# Minibinder vs. a Streptomyces polyketide cyclase: the swaps, one design at a time

The target is a polyketide cyclase from unclassified Streptomyces (the sequence may be one domain of it).

Target sequence: MTTDTIAPAQPRSWTFLDKESGDPLSFTCMPGCVIRHDIVDADQKKHPDDIMCWTRPNGAPRLPVDSRGFPEDVSVLSAHIEVKPLATSMADRLPHVNLEIVEDQHIVGLDPDSLAMVIDVLARQLDALRRTRADLVRLRAEHLGQLAPEGVRR

Starting binder, 81 residues: SAEEELKRKLRKLLEELNNSDDKRERRRIKREMRRLIRGYAEDEGVEVIGIQIFENRDGDAAVYFVNDKDTIEAEAKPRRR

Here is the predicted structure of the unmutated complex.
């Protein structure tokens, strides 16, 4: 039920007007695309390079990131698959991932192998964070132990 | 409408973005745009699927906001030469 609120009648092909020539051009939309091309592209004047298709991300985790003294919940590690069907670059015409590491800071244009490398780096860092948590637990216990049994001097 | 008011505010910020070369100011403007969009989404009861702030082919700042019901687009006016 969570994804069925997307407008259901989006055809896979759309026609727009080339912004420079005025000529009609068409593109085929990527399966799973959530862009309402009927609203933002159909019969509009657009550069072919600006046409884009996106999938819904497989998650949108948010964390309280402190920027200048007050934490705000911001998206971290949000990723969608993008295709720019009429882009000059072949790399942009192939499905690729744009990964938002933290709000508005992206790694763009990741192919499957590059994404796998990024995932591996992040996984190793998660392991390091788990070790830091374990150290924190020990340090807090040590600190409390110095306080809790105390009625005695050194 | 609420959508037209959102677009109006976004266009103003996109024009500021178009005219800014300072990395910190650009980040502030982008953060404000995201805050406006999320506030709109909360008020209208829509799920934010994606927000992309980008430079179009003409070099002008633009934004896509995709939600579970709609796609909202805004662009800065072309830069004066």

Every structure here was modelled and every effect on binding was predicted by computer; nothing was measured at the bench.

## 1. E47Y

The first design changed one loop residue of the starting binder, E47, to tyrosine. E47 had formed a salt bridge with the target's R56.

The swap is predicted to be strongly deleterious, so the starting binder remained the best design so far. The model could not place Y47 with any confidence, so there are no new contacts to describe. The likely problem is the loss of a negative charge facing R56, since tyrosine is neutral and cannot replace that pairing.

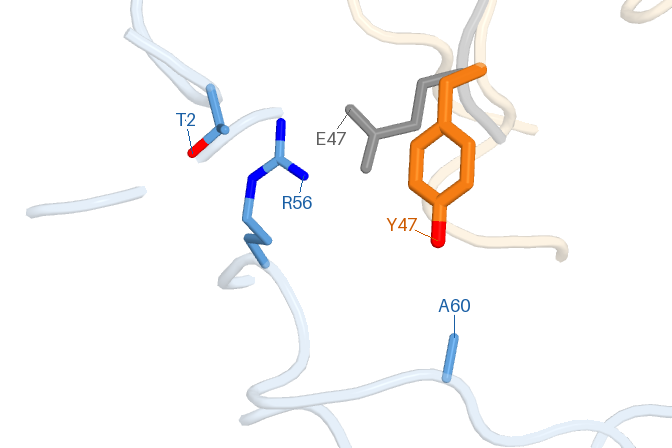
Close-up of E47Y laid onto the earlier design's pose, with the old side chain in gray, the new one in orange and the target's T2, R56 and A60 in blue. In every panel, a dashed line is a polar contact in that particular model; the text follows the consensus of the predictions, so the two can differ.

## 2. R34Y

R34 sits on the binder's helix 2. It had salt bridges to the target's E100 and D104 and lay against E103. This design replaced it with tyrosine and changed nothing else.

Predicted affinity increased, and R34Y was carried forward as the best design so far. Y34 packed against E103 and D104, and its side chain hydrogen-bonded to E100 and to the backbone of D104. Nearby, the binder's R38 picked up salt bridges with the target's E72 and E103. A plausible reading is that tyrosine suits this acidic patch because one side chain offers both an aromatic surface and a polar group.

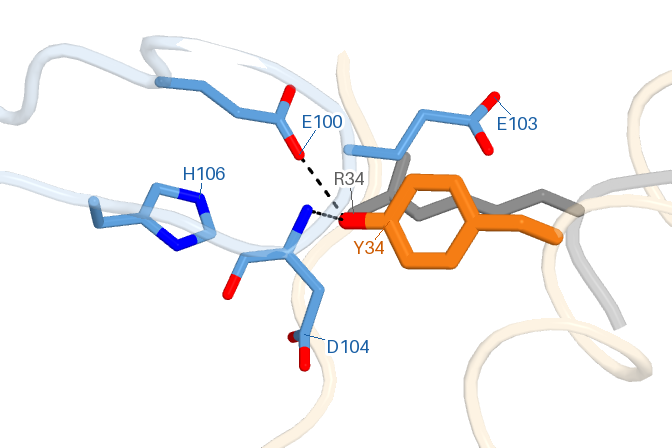
Close-up of R34Y with the target's E100, E103, D104 and H106.

## 3. I49F, Q52K, D70T

Three strand residues changed together. I49 had packed against the target's R56, Q52 had rested on W54, and D70 had only light contact with R36 and I39.

The trio is predicted to be beneficial and became the best design so far. F49 reached V34 and P57 as well as R56. K52 stayed on W54 and added a salt bridge with E82. T70 made the same light contacts as before. The larger hydrophobic ring and the new charge pair are both reasonable explanations, but the swaps came together, so the credit can't be divided.

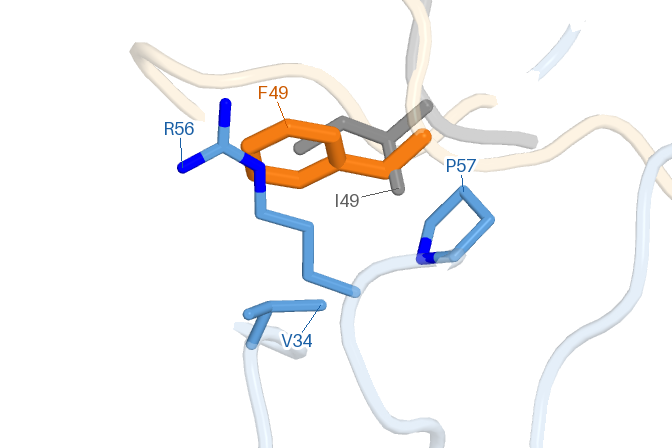
Close-up of I49F with the target's V34, R56 and P57.

## 4. E47H, N56V, V66A

This design returned to E47 and its salt bridge with the target's R56, this time with histidine. It also changed N56, which lightly touched D50, and V66, a strand residue packed against V34, I35 and W54.

The combination is predicted to be strongly deleterious, and the best design so far stayed put. H47 held no lasting contact with the target, V56 touched D50 as lightly as N56 had, and A66 kept only faint contact with I35 and W54. Alanine is smaller than valine, so it probably left part of that hydrophobic patch uncovered. The lost charge at 47 may have hurt as well.

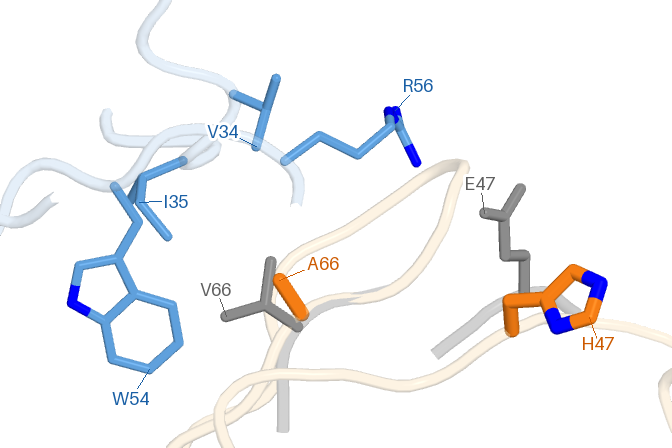
Close-up of V66A and E47H with the target's V34, I35, W54 and R56.

## 5. R31Y, F54I, E73F

R31 on helix 2 had brushed the target's S67 and R68. On the strands, F54 had packed against M52, while E73 had packed against V40 and formed a salt bridge with K46.

Together these swaps are predicted to be deleterious, and they were not kept. Y31 gained packing on R68 and E72 plus a hydrogen bond to E72. I54, however, moved off M52 and onto D50, and F73 kept V40 but lost the charge pair with K46. The binder's K52 also lost its salt bridge with E82. Lost charge pairing may have outweighed the gains at 31, though no single swap can be blamed.

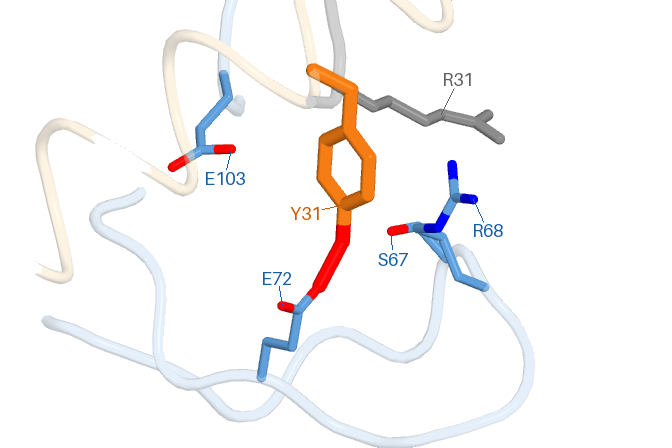
Close-up of R31Y with the target's S67, R68, E72 and E103.

## 6. Y34R, F49I, N56I

Two of these swaps restored starting residues. Y34 was hydrogen-bonded to the target's E100 and to the backbone of D104, with packing on E100, E103 and D104. F49 covered V34, R56 and P57. The third residue, N56, lightly touched D50.

Predicted affinity decreased, so Y34 and F49 stayed in the best design so far. R34 recovered its salt bridges with E100 and D104, but I49 packed against R56 alone, and the binder's R38 lost its salt bridges with E72 and E103. I56 packed on D50. One possible reason is that a second arginine near R38 competed for the same acidic residues.

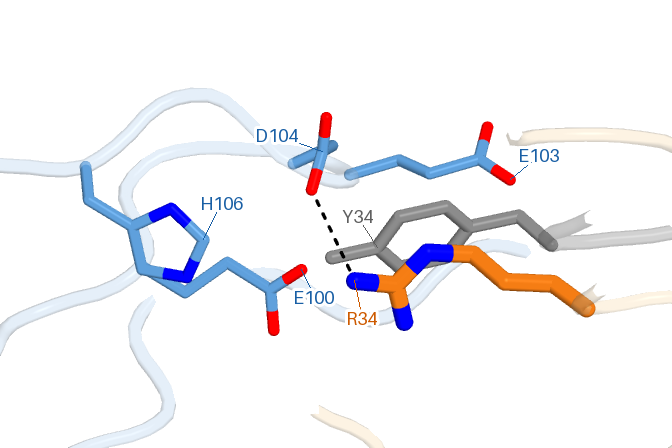
Close-up of Y34R with the target's E100, E103, D104 and H106.

## 7. R57Y

R57, a loop residue, had packed against the target's H47, paired with D49 through a salt bridge, and hydrogen-bonded to D50 through its own backbone. This design swapped it alone for tyrosine.

The change is predicted to be neutral, and it was not carried forward. Y57 still packed against H47, now lay against D49 too, and kept the backbone hydrogen bond to D50. The tyrosine's packing probably made up for the missing charge pair.

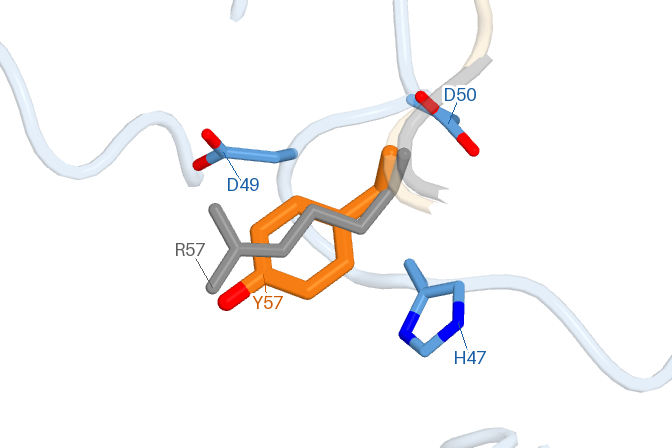
Close-up of R57Y with the target's H47, D49 and D50.

## 8. E32D, R38F, E73F

E32 on helix 2 had no lasting contact with the target. R38 had salt bridges with E72 and E103 and packed against V74. E73 had its packing on V40 and its salt bridge with K46.

Overall, the design is predicted to be about as good as the best so far, which was kept. D32 also made no lasting contact. F38 packed against R62 instead of pairing with the acids, and F73 packed on V40 and K46. The binder's E75 gained a salt bridge with K19. Gains and losses may have cancelled out, but the contacts don't show which mattered.

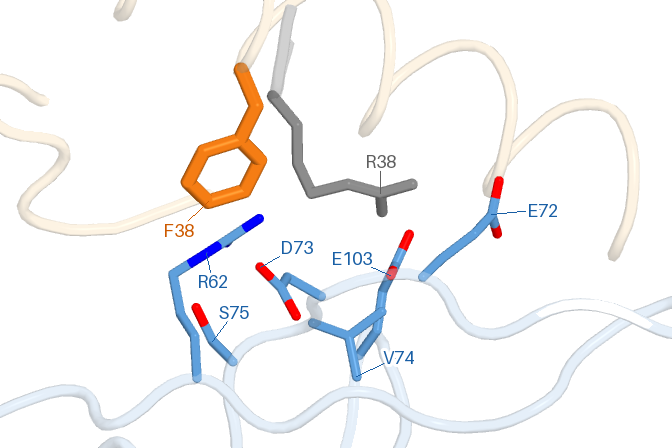
Close-up of R38F with the target's R62, E72, D73, V74, S75 and E103.

## 9. Y34M, I51Y, D58G

Y34 was changed again, from its packing and hydrogen bonds around the target's E100, E103 and D104. I51 had light contact with W54, E100 and H106. D58, in a loop, had a salt bridge with K19 and also packed on and hydrogen-bonded to H47.

This design is predicted to be strongly deleterious, and the best design so far stood. M34 still packed on E103 and D104 but made no hydrogen bonds. Y51 touched only W54, and lightly. G58 kept just a backbone hydrogen bond to H47. Methionine and glycine both lack the polar side-chain groups they replaced, which is the likeliest common thread.

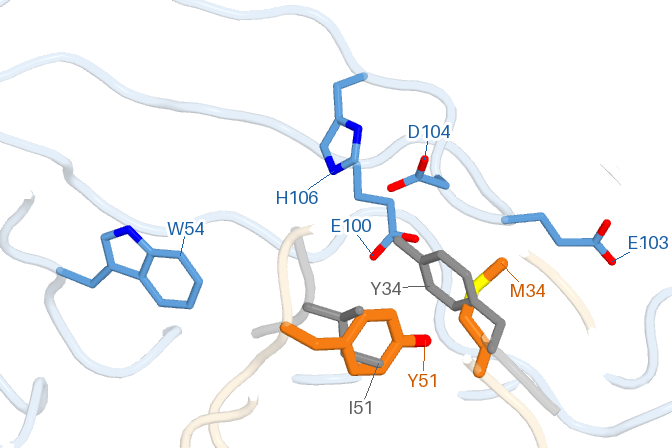
Close-up of Y34M and I51Y with the target's W54, E100, E103, D104 and H106.

## 10. E73Q

Here E73 changed alone, to glutamine. It had packed against the target's V40 and formed a salt bridge with K46.

The swap is predicted to be neutral, and the best design so far was kept. Q73 lost the salt bridge and had only slight contact with V40. Since that cost nothing noticeable, the pairing with K46 probably contributes little in this model.

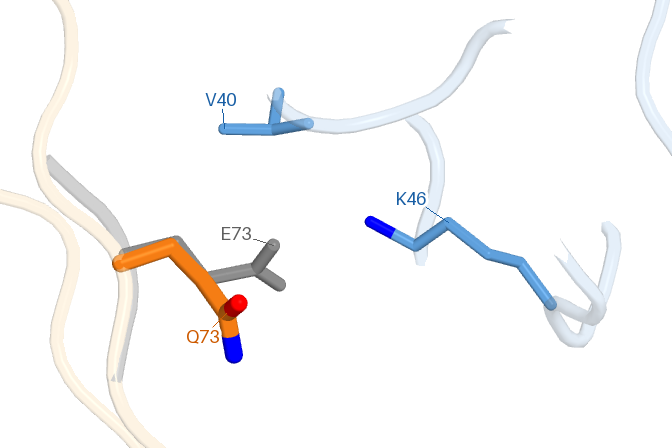
Close-up of E73Q with the target's V40 and K46.

## 11. K30E, R35K, E47H

K30 on helix 2 had a salt bridge with the target's D104. Its neighbor R35 had no lasting contact, and E47 had its salt bridge with R56.

The set is predicted to be deleterious and was dropped. E30 placed a negative charge near D104, K35 only grazed E72, and H47 again found no lasting partner. Like charges at 30 and a lost charge pair at 47 both fit the result, but the design doesn't separate them.

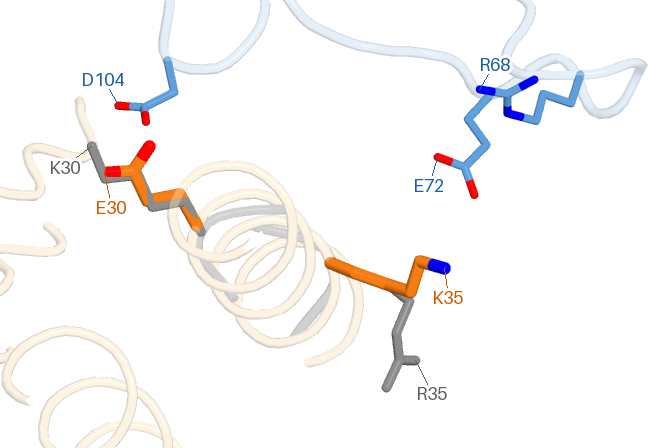
Close-up of K30E and R35K with the target's R68, E72 and D104.

## 12. Y34H, N56K, V66D

Y34 had its packing and hydrogen bonds at the target's E100, E103 and D104. N56 sat lightly by D50, and V66 was packed against V34, I35 and W54.

Predicted affinity decreased sharply, leaving the best design so far unchanged. H34 packed on E103 and D104 without hydrogen bonds. K56 packed on D50 but came close to the like-charged K46. D66 had only slight contact with its old neighbors. A charged aspartate is a poor match for that largely hydrophobic patch, which may account for much of the loss.

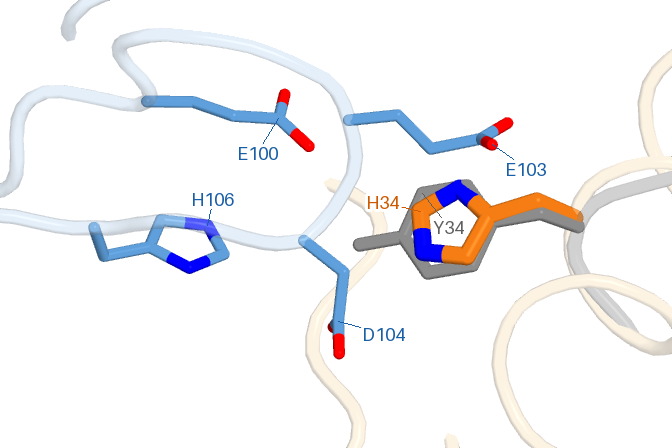
Close-up of Y34H with the target's E100, E103, D104 and H106.

## 13. E32R, R38Y, Y64W

E32 had no lasting contact. R38 had salt bridges with the target's E72 and E103 and packed on V74. Y64, on strand 2, packed against I35, M52 and W54 and hydrogen-bonded to K46.

The trio is predicted to be deleterious and was not kept. R32 still had no lasting contact, and Y38 packed on R62 with neither salt bridge. W64 extended its packing to V40 but lost the hydrogen bond to K46, while the binder's V66 lost its packing on V34. The bulkier tryptophan may have disturbed its surroundings, though the R38 change confounds that.

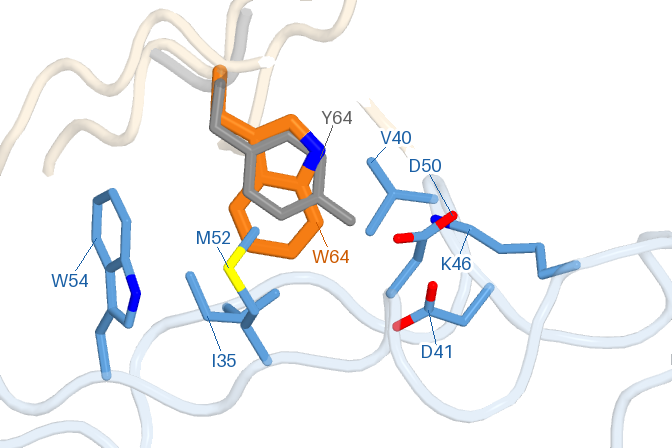
Close-up of Y64W with the target's I35, V40, D41, K46, D50, M52 and W54.

## 14. Y34D, R35M, I53L

Y34 again gave up its place against the target's E100, E103 and D104. R35 had no lasting contact, and I53 lightly touched D104.

The result is predicted to be strongly deleterious, and the best design so far held. D34 formed a salt bridge with R62 but none of the old contacts. M35 made no lasting contact, and L53 packed on D104. The binder's R38 also lost its salt bridges with E72 and E103. Aspartate adds negative charge beside an acidic patch, which probably worked against it.

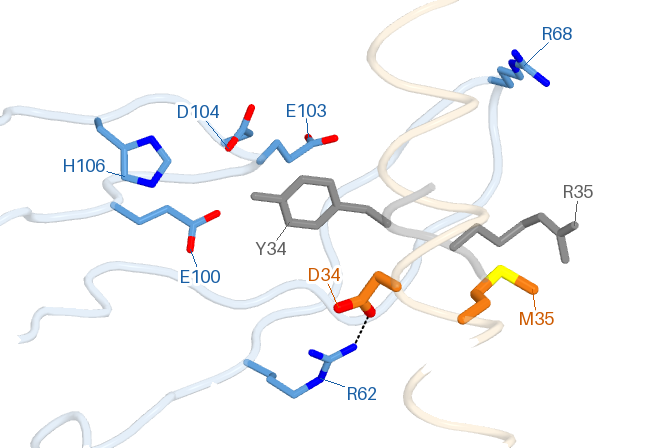
Close-up of Y34D and R35M with the target's R62, R68, E100, E103, D104 and H106.

## 15. K30R, R57E, T70A

K30 had its salt bridge with the target's D104. R57 had its packing on H47, its salt bridge with D49 and its backbone hydrogen bond to D50. T70 lightly touched R36 and I39.

Predicted affinity decreased, and none of the swaps was carried forward. R30 kept the pairing with D104, and A70 kept only light contact with R36. E57 still packed on H47 and D49 and kept its backbone hydrogen bond, but its charge now sat close to D49 and D50. That repulsion is the likeliest cause.

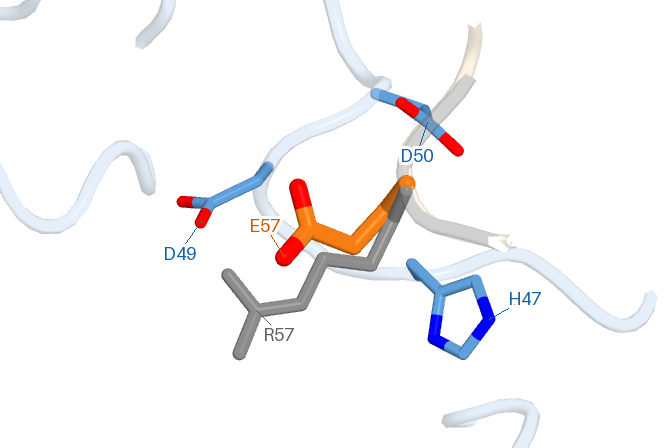
Close-up of R57E with the target's H47, D49 and D50.

## 16. K30R, R57H, Y64I

K30R appeared again, at the salt bridge with the target's D104. R57 went to histidine, from the same contacts with H47, D49 and D50. Y64, packed on I35, M52 and W54 and hydrogen-bonded to K46, became isoleucine.

The combination is predicted to be beneficial and became the best design so far. R30 kept its salt bridge. H57 kept the packing on H47 and the backbone hydrogen bond to D50, and it hydrogen-bonded to D49. I64 packed on W54 alone. The binder's Y34 now hydrogen-bonded to D104 rather than E100. These contacts don't clearly explain the gain, and the three swaps can't be separated.

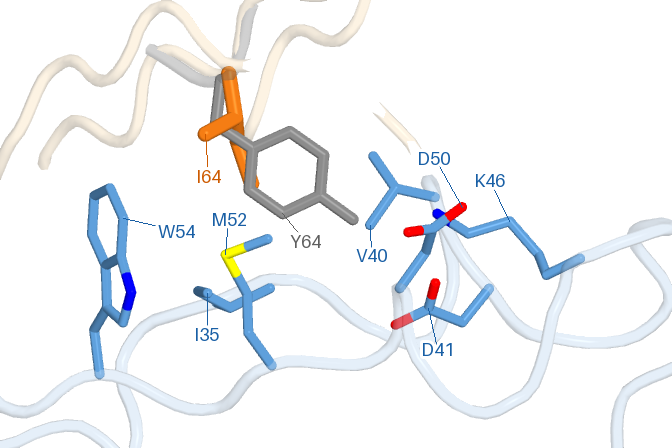
Close-up of Y64I with the target's I35, V40, D41, K46, D50, M52 and W54.

## The best design overall

This last design finished as the best overall. Its predicted affinity is far better than the starting binder's, and its modelled interface is confident.

Final binder: SAEEELKRKLRKLLEELNNSDDKRERRRIRREMYRLIRGYAEDEGVEVFGIKIFENHDGDAAVIFVNDKTTIEAEAKPRRR

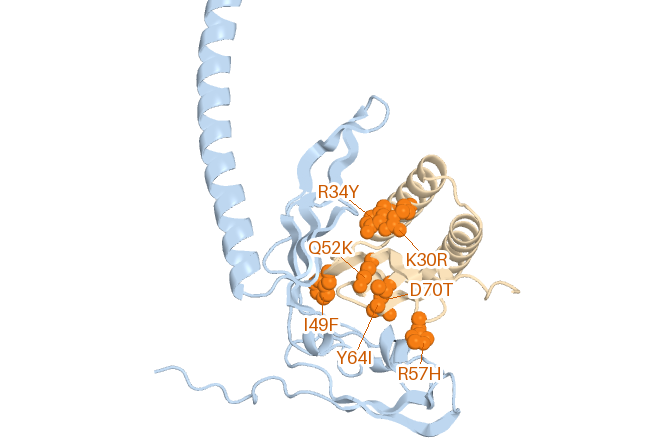
The whole final complex, with the target in pale blue, the binder in pale orange and the side chains that differ from the start as orange spheres.

## What this target wants from a binder

The clearest lessons come from swaps made alone. The predictions favor an acid at 47, facing the target's R56: tyrosine was strongly deleterious there, and histidine found no partner in either losing group. They also favor tyrosine at 34, against E100, E103 and D104. Arginine, methionine, histidine and aspartate all appeared in losing designs, though always with other swaps.

Other preferences are less certain. Position 66 seems to need a hydrophobic side chain at least as large as valine against V34, I35 and W54, since alanine and aspartate both sat in strongly deleterious groups. Phenylalanine at 49 and lysine at 52 arrived in a beneficial group, and they suit the V34/R56/P57 surface and the W54/E82 pair respectively. At 30, a basic residue can pair with D104, and lysine and arginine both did.

Some positions look forgiving. Glutamine at 73 and tyrosine at 57 were each neutral alone. Histidine at 57 and isoleucine at 64 belong to the final design, but their separate effects are unknown.

The main thing to avoid is added negative charge near the target's D49, D50 and D104. It is also risky to shrink or charge the side chain at 66, or to give up the acid at 47.